Shaping a minibinder against a HigA antitoxin

The starting design is a helical minibinder of 93 residues, set against an addiction module antidote protein of the HigA family. Every structure and binding effect described here comes from computation, not measurement.

Target sequence: MNSLRNKNRKPTHPGAILREDALPELGITQGEFADRLGVSRRTVSEILHERRPVTPDMAIRLGKLLGNGAGLWLRMQQSVDVWTLEQQGDYAHIRQLKAA

Starting binder: SEEEVEYLADRIEALAERYVRRVERGEDPEDAFERLAEDAAPYAARLGEDEEVARRVARRLARRASLQARLAIFDFMVSSFDEDLVRSLRKPR

Folding the sequences together gives this model.
Amino acid sequence: MNSLRNKNRKPTHPGAILREDALPELGITQGEFADRLGVSRRTVSEILHERRPVTPDMAIRLGKLLGNGAGLWLRMQQSVDVWTLEQQGDYAHIRQLKAA
Amino acid sequence: SEEEVEYLADRIEALAERYVRRVERGEDPEDAFERLAEDAAPYAARLGEDEEVARRVARRLARRASLQARLAIFDFMVSSFDEDLVRSLRKPR
């Protein structure tokens, strides 16, 4: 019953890393972060509060601004999205294909 | 043991700092990340075997590693590890 993969826990949204780790260590405001990313302050606020996904466009912007590339941001968002869909959706009807 | 936790944390931190230096020198971050993931694989495998060791290693890295190193460590952990372990790498409040 103890899962090595805790499937009942939502994966960390990339916004949490930005909110709790990146912005505090960089010492910049949400407004400055938004300006440097070239997006609205609302967009940044919604990502930081995990209400808006990091799109591929945003992942590229973050990767350039923070210097680590887009990969982390895309992978984290993918984990959140897949987890969310699997909690909500019904995929049991889809059957694995078998090789002839 | 305490010695193994310190060893793993030291090794992973060293690999992550190597990644940071490669990116700072202009290497493509995805290429640098792939090398980090390859080099860290034996240590990642050990972390997967013992949740308590893994959690203690993650906490040490959270306190010690630079922001850029921690982002790289998050990256290879996100695809391979339980979310409880990934959360242990986040900076304490």

The binder's fourth helix lays L67, L71 and F74 on a largely hydrophobic surface that includes target I17, A22, L26, L72 and W73. On the same helix, R70 forms salt bridges with target D21 and E25, and D75 pairs with target R75, which the second helix also reaches. The fifth helix sits beside the target's N-terminal loop, and the binder's tail runs past target E20 and D21.

Each trial mutates the parent sequence, meaning the best design so far. Mutations always refer to the binder.

What does R87P do in the fifth helix?

Prediction: The design ranks higher, and R87P is carried forward. The arginine only grazes target T12, whereas proline rests against target R9. Elsewhere, binder E51, L71 and F74 pick up contacts with target L4, N68 and L72, respectively, so the benefit may lie partly in how the wider interface settles.

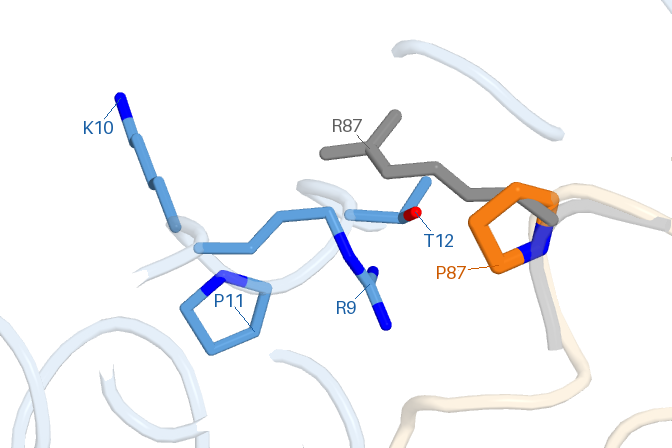
R87P beside target R9, P11 and T12, with the old side chain in gray, the new one in orange and target residues in blue. Only one of the repeated predictions is pictured each time, with dashes for its possible hydrogen bonds; the discussion ignores those that don't recur across predictions.

How does R70A, in the fourth helix, fare?

Prediction: Computed affinity falls sharply, so R70 stays. Alanine has neither the reach nor the charge to bridge target D21 and E25, and it makes no lasting contact. The binder also shifts, with its L67 leaving target A22. The arginine's pairing with these acids probably helps hold the helix in place.

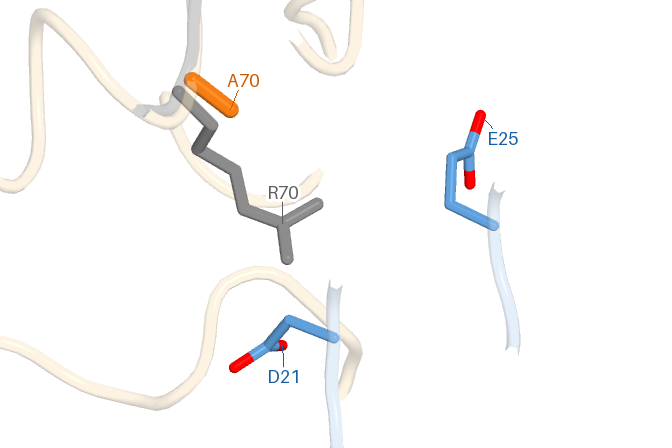
R70A with target D21 and E25.

What happens with F81Q, in the loop before the fifth helix?

Prediction: Modelled affinity rises, and Q81 joins the parent sequence. Phenylalanine leans on target L4, while glutamine only brushes target S3, L4 and R5. Binder V78 regains a contact with target M76, but binder L71 loses one with target N68. These exchanges do not clearly explain the gain.

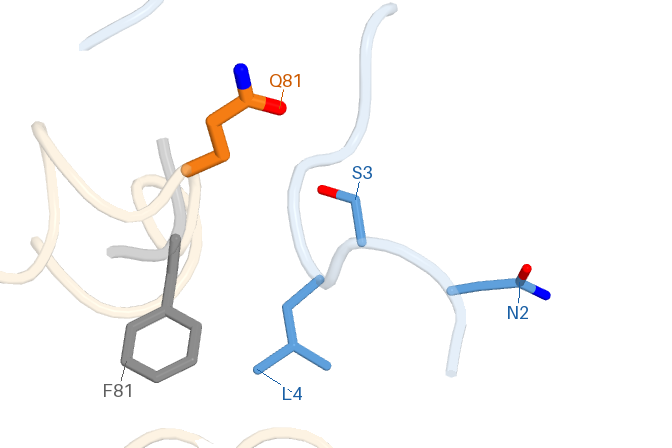
F81Q near target N2, S3 and L4.

What about Q68L in the fourth helix together with D82L in the fifth?

Prediction: The pair ranks far higher, and both mutations are kept. The old polar side chains scarcely reach the target. Now binder L68 packs against target G67 and N68, binder L82 meets target L4, and binder E83 gains a backbone hydrogen bond to that same L4. Burying more nonpolar surface plausibly helps, though neither leucine can be credited alone.

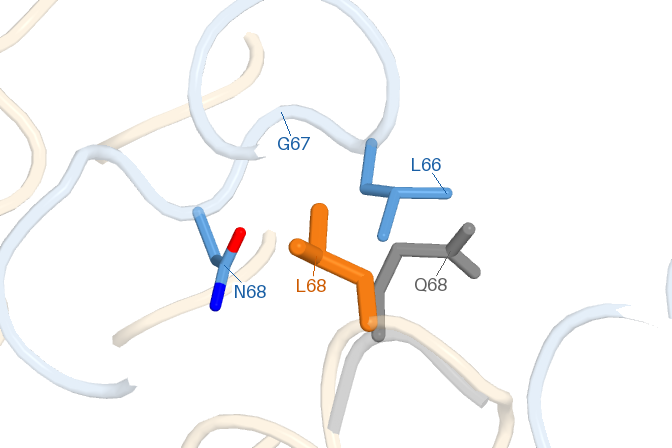
Q68L alongside target L66, G67 and N68.

Does E30Q, in the second helix, change anything?

Prediction: The ranking holds about level, and the parent sequence keeps E30. Glutamine gives up the salt bridge to target R75 and only skims that residue and target G71. The bridge seems dispensable, perhaps because binder D75 also pairs with the same arginine.

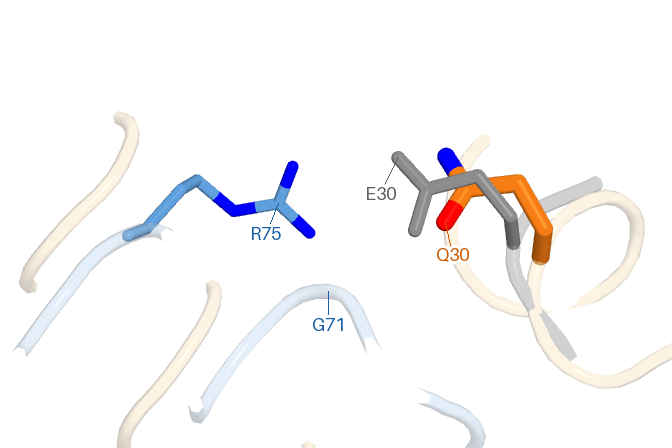
E30Q with target G71 and R75.

How does the tail respond to R90I?

Prediction: Expected affinity rises, and I90 is carried forward. Arginine forms a salt bridge with target E20 but also sits near the positive charge of target R19. Isoleucine lies against target E20 and D21, and binder K91 gains packing on target E25. Relief from charge repulsion may outweigh the lost bridge.

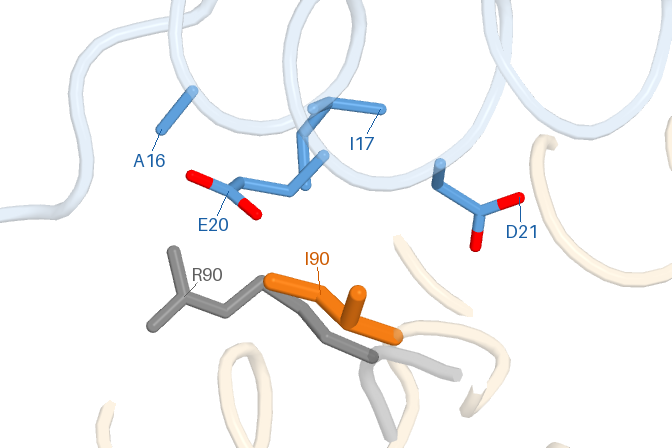
R90I among target A16, I17, E20 and D21.

What is the effect of L71V, in the fourth helix?

Prediction: This variant ranks far lower and is set aside. Leucine reaches target L66, N68, L72 and W73, while valine keeps only N68. Both side chains are hydrophobic, but valine is shorter and branches closer to the backbone, so it probably leaves this nonpolar patch underfilled.

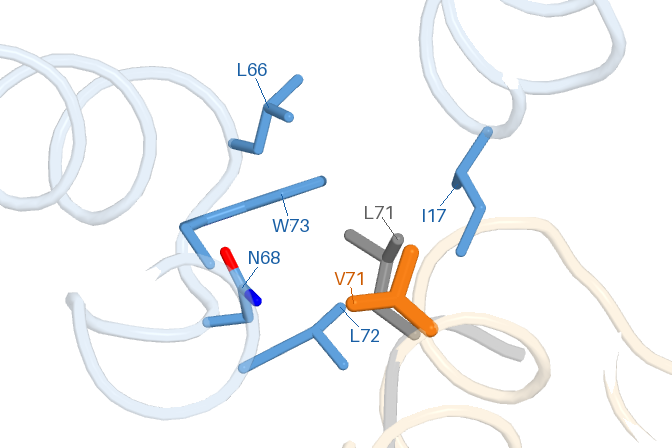
L71V with target I17, L66, N68, L72 and W73.

Where does the tail mutation K91R land?

Prediction: Computed affinity is essentially unchanged, so K91 remains. Either residue packs against target E25, forms a salt bridge with it and hydrogen bonds to target D21 through the backbone. The two long, positive side chains appear to do the same job.

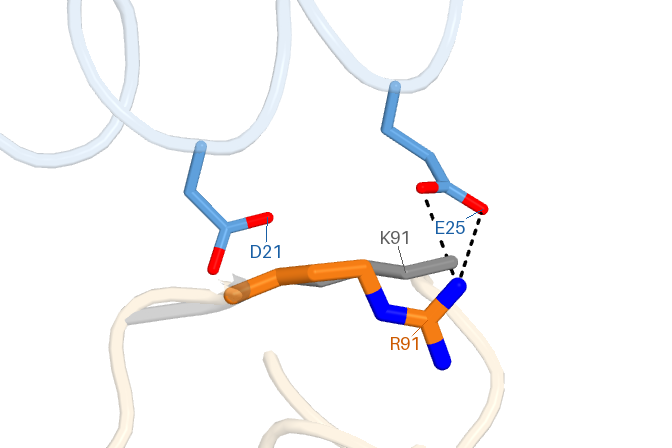
K91R next to target D21 and E25.

What follows from combining E83S and L85R in the fifth helix?

Prediction: Modelled affinity falls steeply, and neither mutation is kept. Binder E83 bridges to target R5 and R9, rests on target P11 and hydrogen bonds to target T12 and L4. Serine retains just a glancing touch on T12. Binder R85 keeps the leucine's contact with target L4 and adds hydrogen bonds to the target backbone. Losing the glutamate's network is the likelier cause, although the mutations are not tested separately.

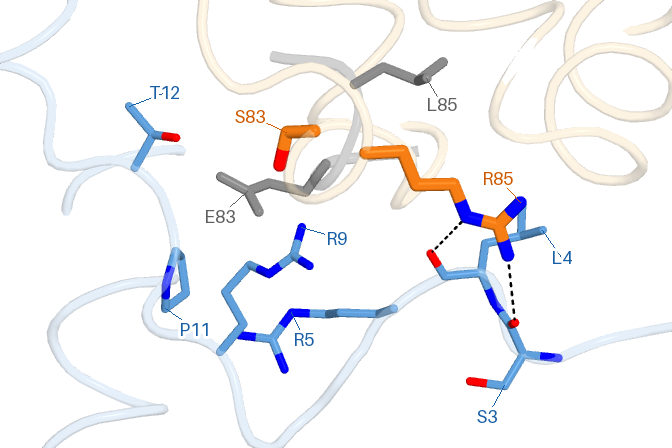
E83S and L85R with target S3, L4, R5, R9, P11 and T12.

What if Q81F and L82D restore the starting residues at both positions?

Prediction: The design ranks lower, so Q81 and L82 stay. Binder Q81 by now makes backbone hydrogen bonds with target S3 and L4, which phenylalanine trades for packing on L4. Binder D82 touches more of the target loop than leucine does and hydrogen bonds to S3, but binder E83 loses its bridge to target R5 and its packing on P11. The loop may be held less favorably overall. The result agrees with the earlier F81Q gain, leaving the share of position 82 uncertain.

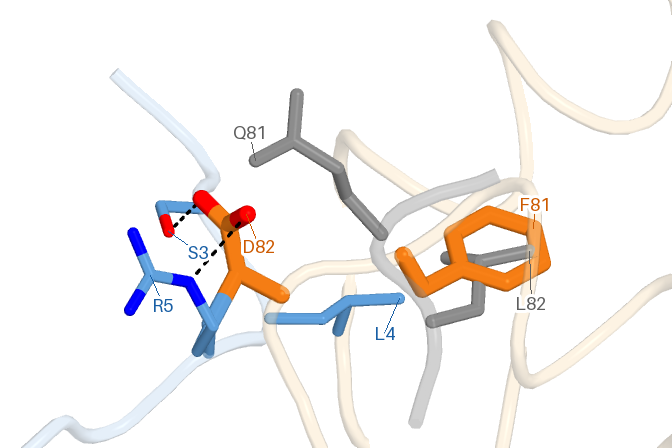
Q81F and L82D near target S3, L4 and R5, with the old binder overlaid on the new pose.

And how does the reversal P87R compare?

Prediction: It ranks about the same, and P87 is retained. Proline's packing on target R9 gives way to a salt bridge with target E20, close to the like charge of target R19. Arginine finds a partner here that it lacks in the starting design, which suggests that proline's earlier advantage depends on the surrounding sequence.

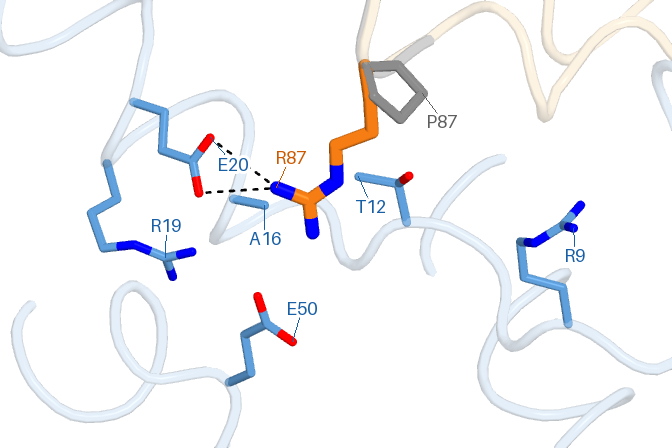
P87R with target R9, T12, R19 and E20.

What does L67M do in the fourth helix?

Prediction: Expected affinity hardly moves, and the parent sequence stands. Methionine covers target A22, E25 and L26 just as leucine does, though binder L71 loses touch with target L66. This spot apparently accepts either similarly sized hydrophobic side chain.

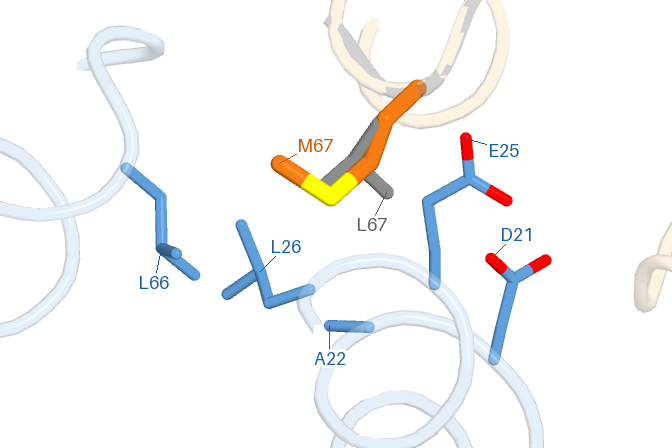
L67M beside target A22, E25, L26 and L66.

How does the loop take Q81H?

Prediction: There is little change in rank, so Q81 stays. Glutamine's contacts with target S3 and L4 are replaced by hydrogen bonds to target N2 and R5 and packing on R5, while binder E83 loses its bridge to R5. The two polar residues seem to offer comparable ways of engaging the target's N-terminus.

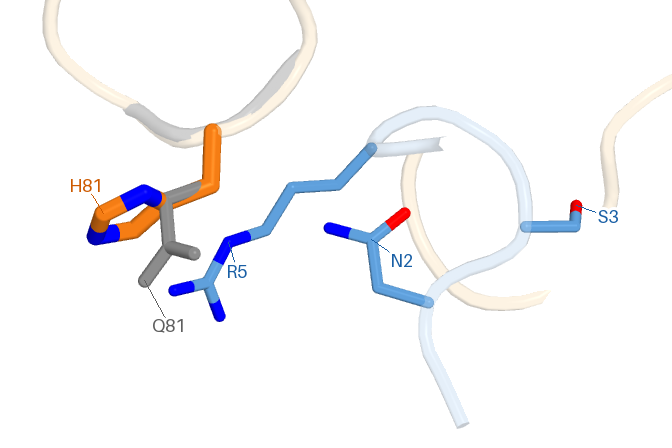
Q81H with target N2, S3 and R5.

What comes of pairing D75M in the fourth helix with I90W in the tail?

Prediction: A large fall in computed affinity leaves the parent sequence in place. Methionine touches target G71 and L72, but lacks the aspartate's salt bridge to target R75 and hydrogen bond to the L72 backbone. Tryptophan lies on target A16 and E20, rather than E20 and D21. Binder L71 and E83 also lose contacts. The missing polar interactions, the added bulk or both could be responsible.

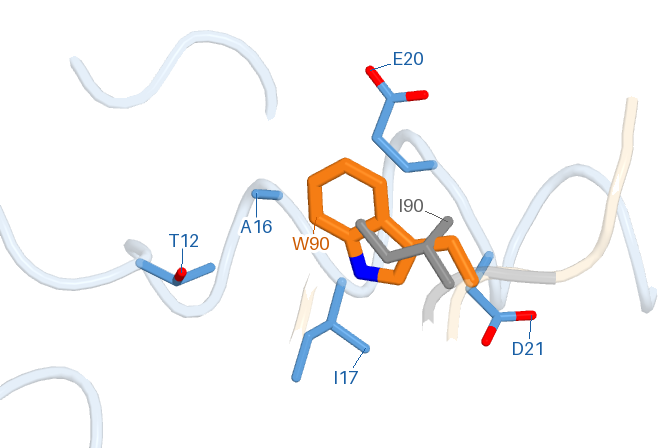
I90W among target A16, I17, E20 and D21.

How do E30S and L71V behave together?

Prediction: They rank far lower, and both are dropped. Serine loses the bridge to target R75, although binder S79 gains a hydrogen bond there. Valine again reaches only target N68. Since L71V alone causes a large fall, it could account for this result without any help from E30S.

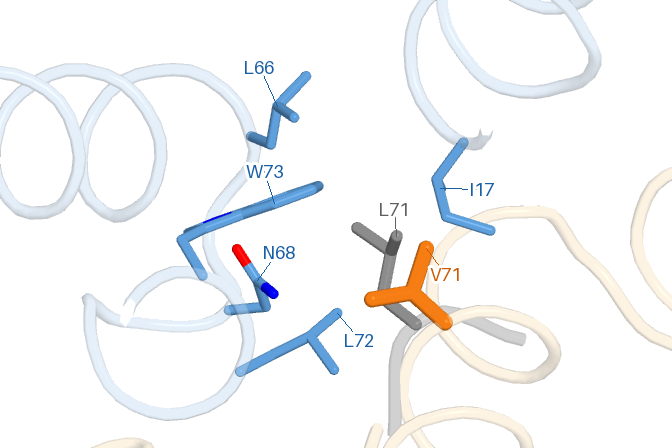
L71V in the double mutant, with target L66, N68, L72 and W73.

What does E49Q bring to the second helix?

Prediction: Modelled affinity stays roughly level, and E49 is kept. Glutamate sits at the fringe of target M1 and N2, while glutamine settles against N2. This added contact at the tip of the target chain seems to count for little.

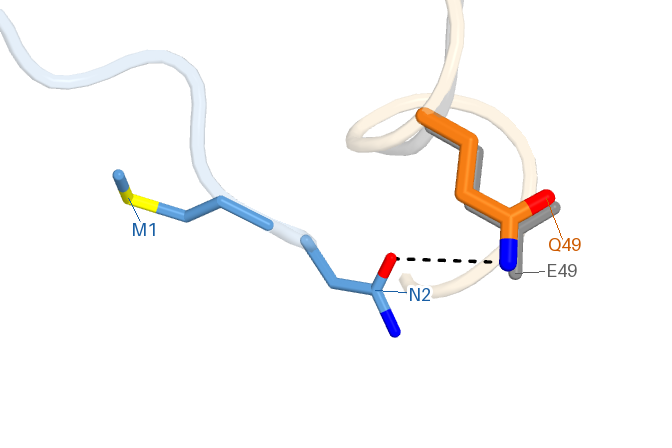
E49Q near target M1 and N2.

The best design overall carries Q68L, F81Q, D82L, R87P and R90I. It ranks far higher than the start, and its interface is predicted with confidence.

Final binder: SEEEVEYLADRIEALAERYVRRVERGEDPEDAFERLAEDAAPYAARLGEDEEVARRVARRLARRASLLARLAIFDFMVSSQLEDLVPSLIKPR

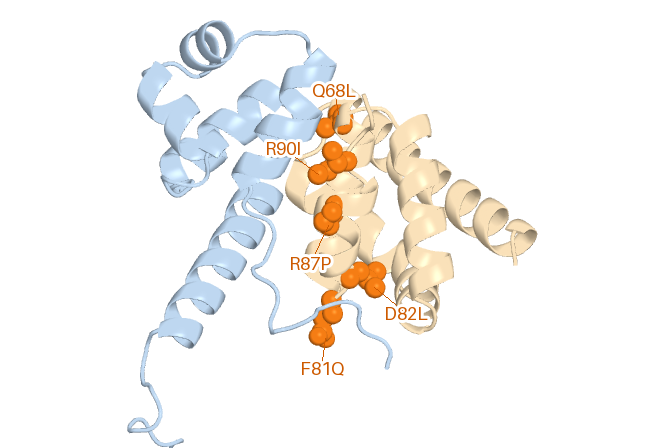
The final complex, with the target in pale blue, the binder in pale orange and side chains that differ from the start as orange spheres.

Against this target, the predictions favor a helix with a well-filled hydrophobic face flanked by complementary charges. The clearest requirements are leucine at binder position 71, reaching target L66, L72 and W73, and arginine at 70, pairing with target D21 and E25. Binder position 67 takes leucine or methionine, and leucines at 68 and 82 are favored as a pair.

Along the target's N-terminal loop, the predictions favor a polar residue, glutamine or histidine, at binder position 81. They also support glutamate at 83, facing target R5, R9 and T12, and, back on the fourth helix, aspartate at 75, facing target R75, though the evidence for both comes from double mutations. Isoleucine is preferred to arginine at binder position 90, while 30, 49, 87 and 91 tolerate the single swaps tried in the improved designs.

The changes to avoid, by these predictions, are shortening binder R70 or L71, returning phenylalanine to 81, and the combinations E83S with L85R and D75M with I90W, each of which removes an acid from beside a target arginine.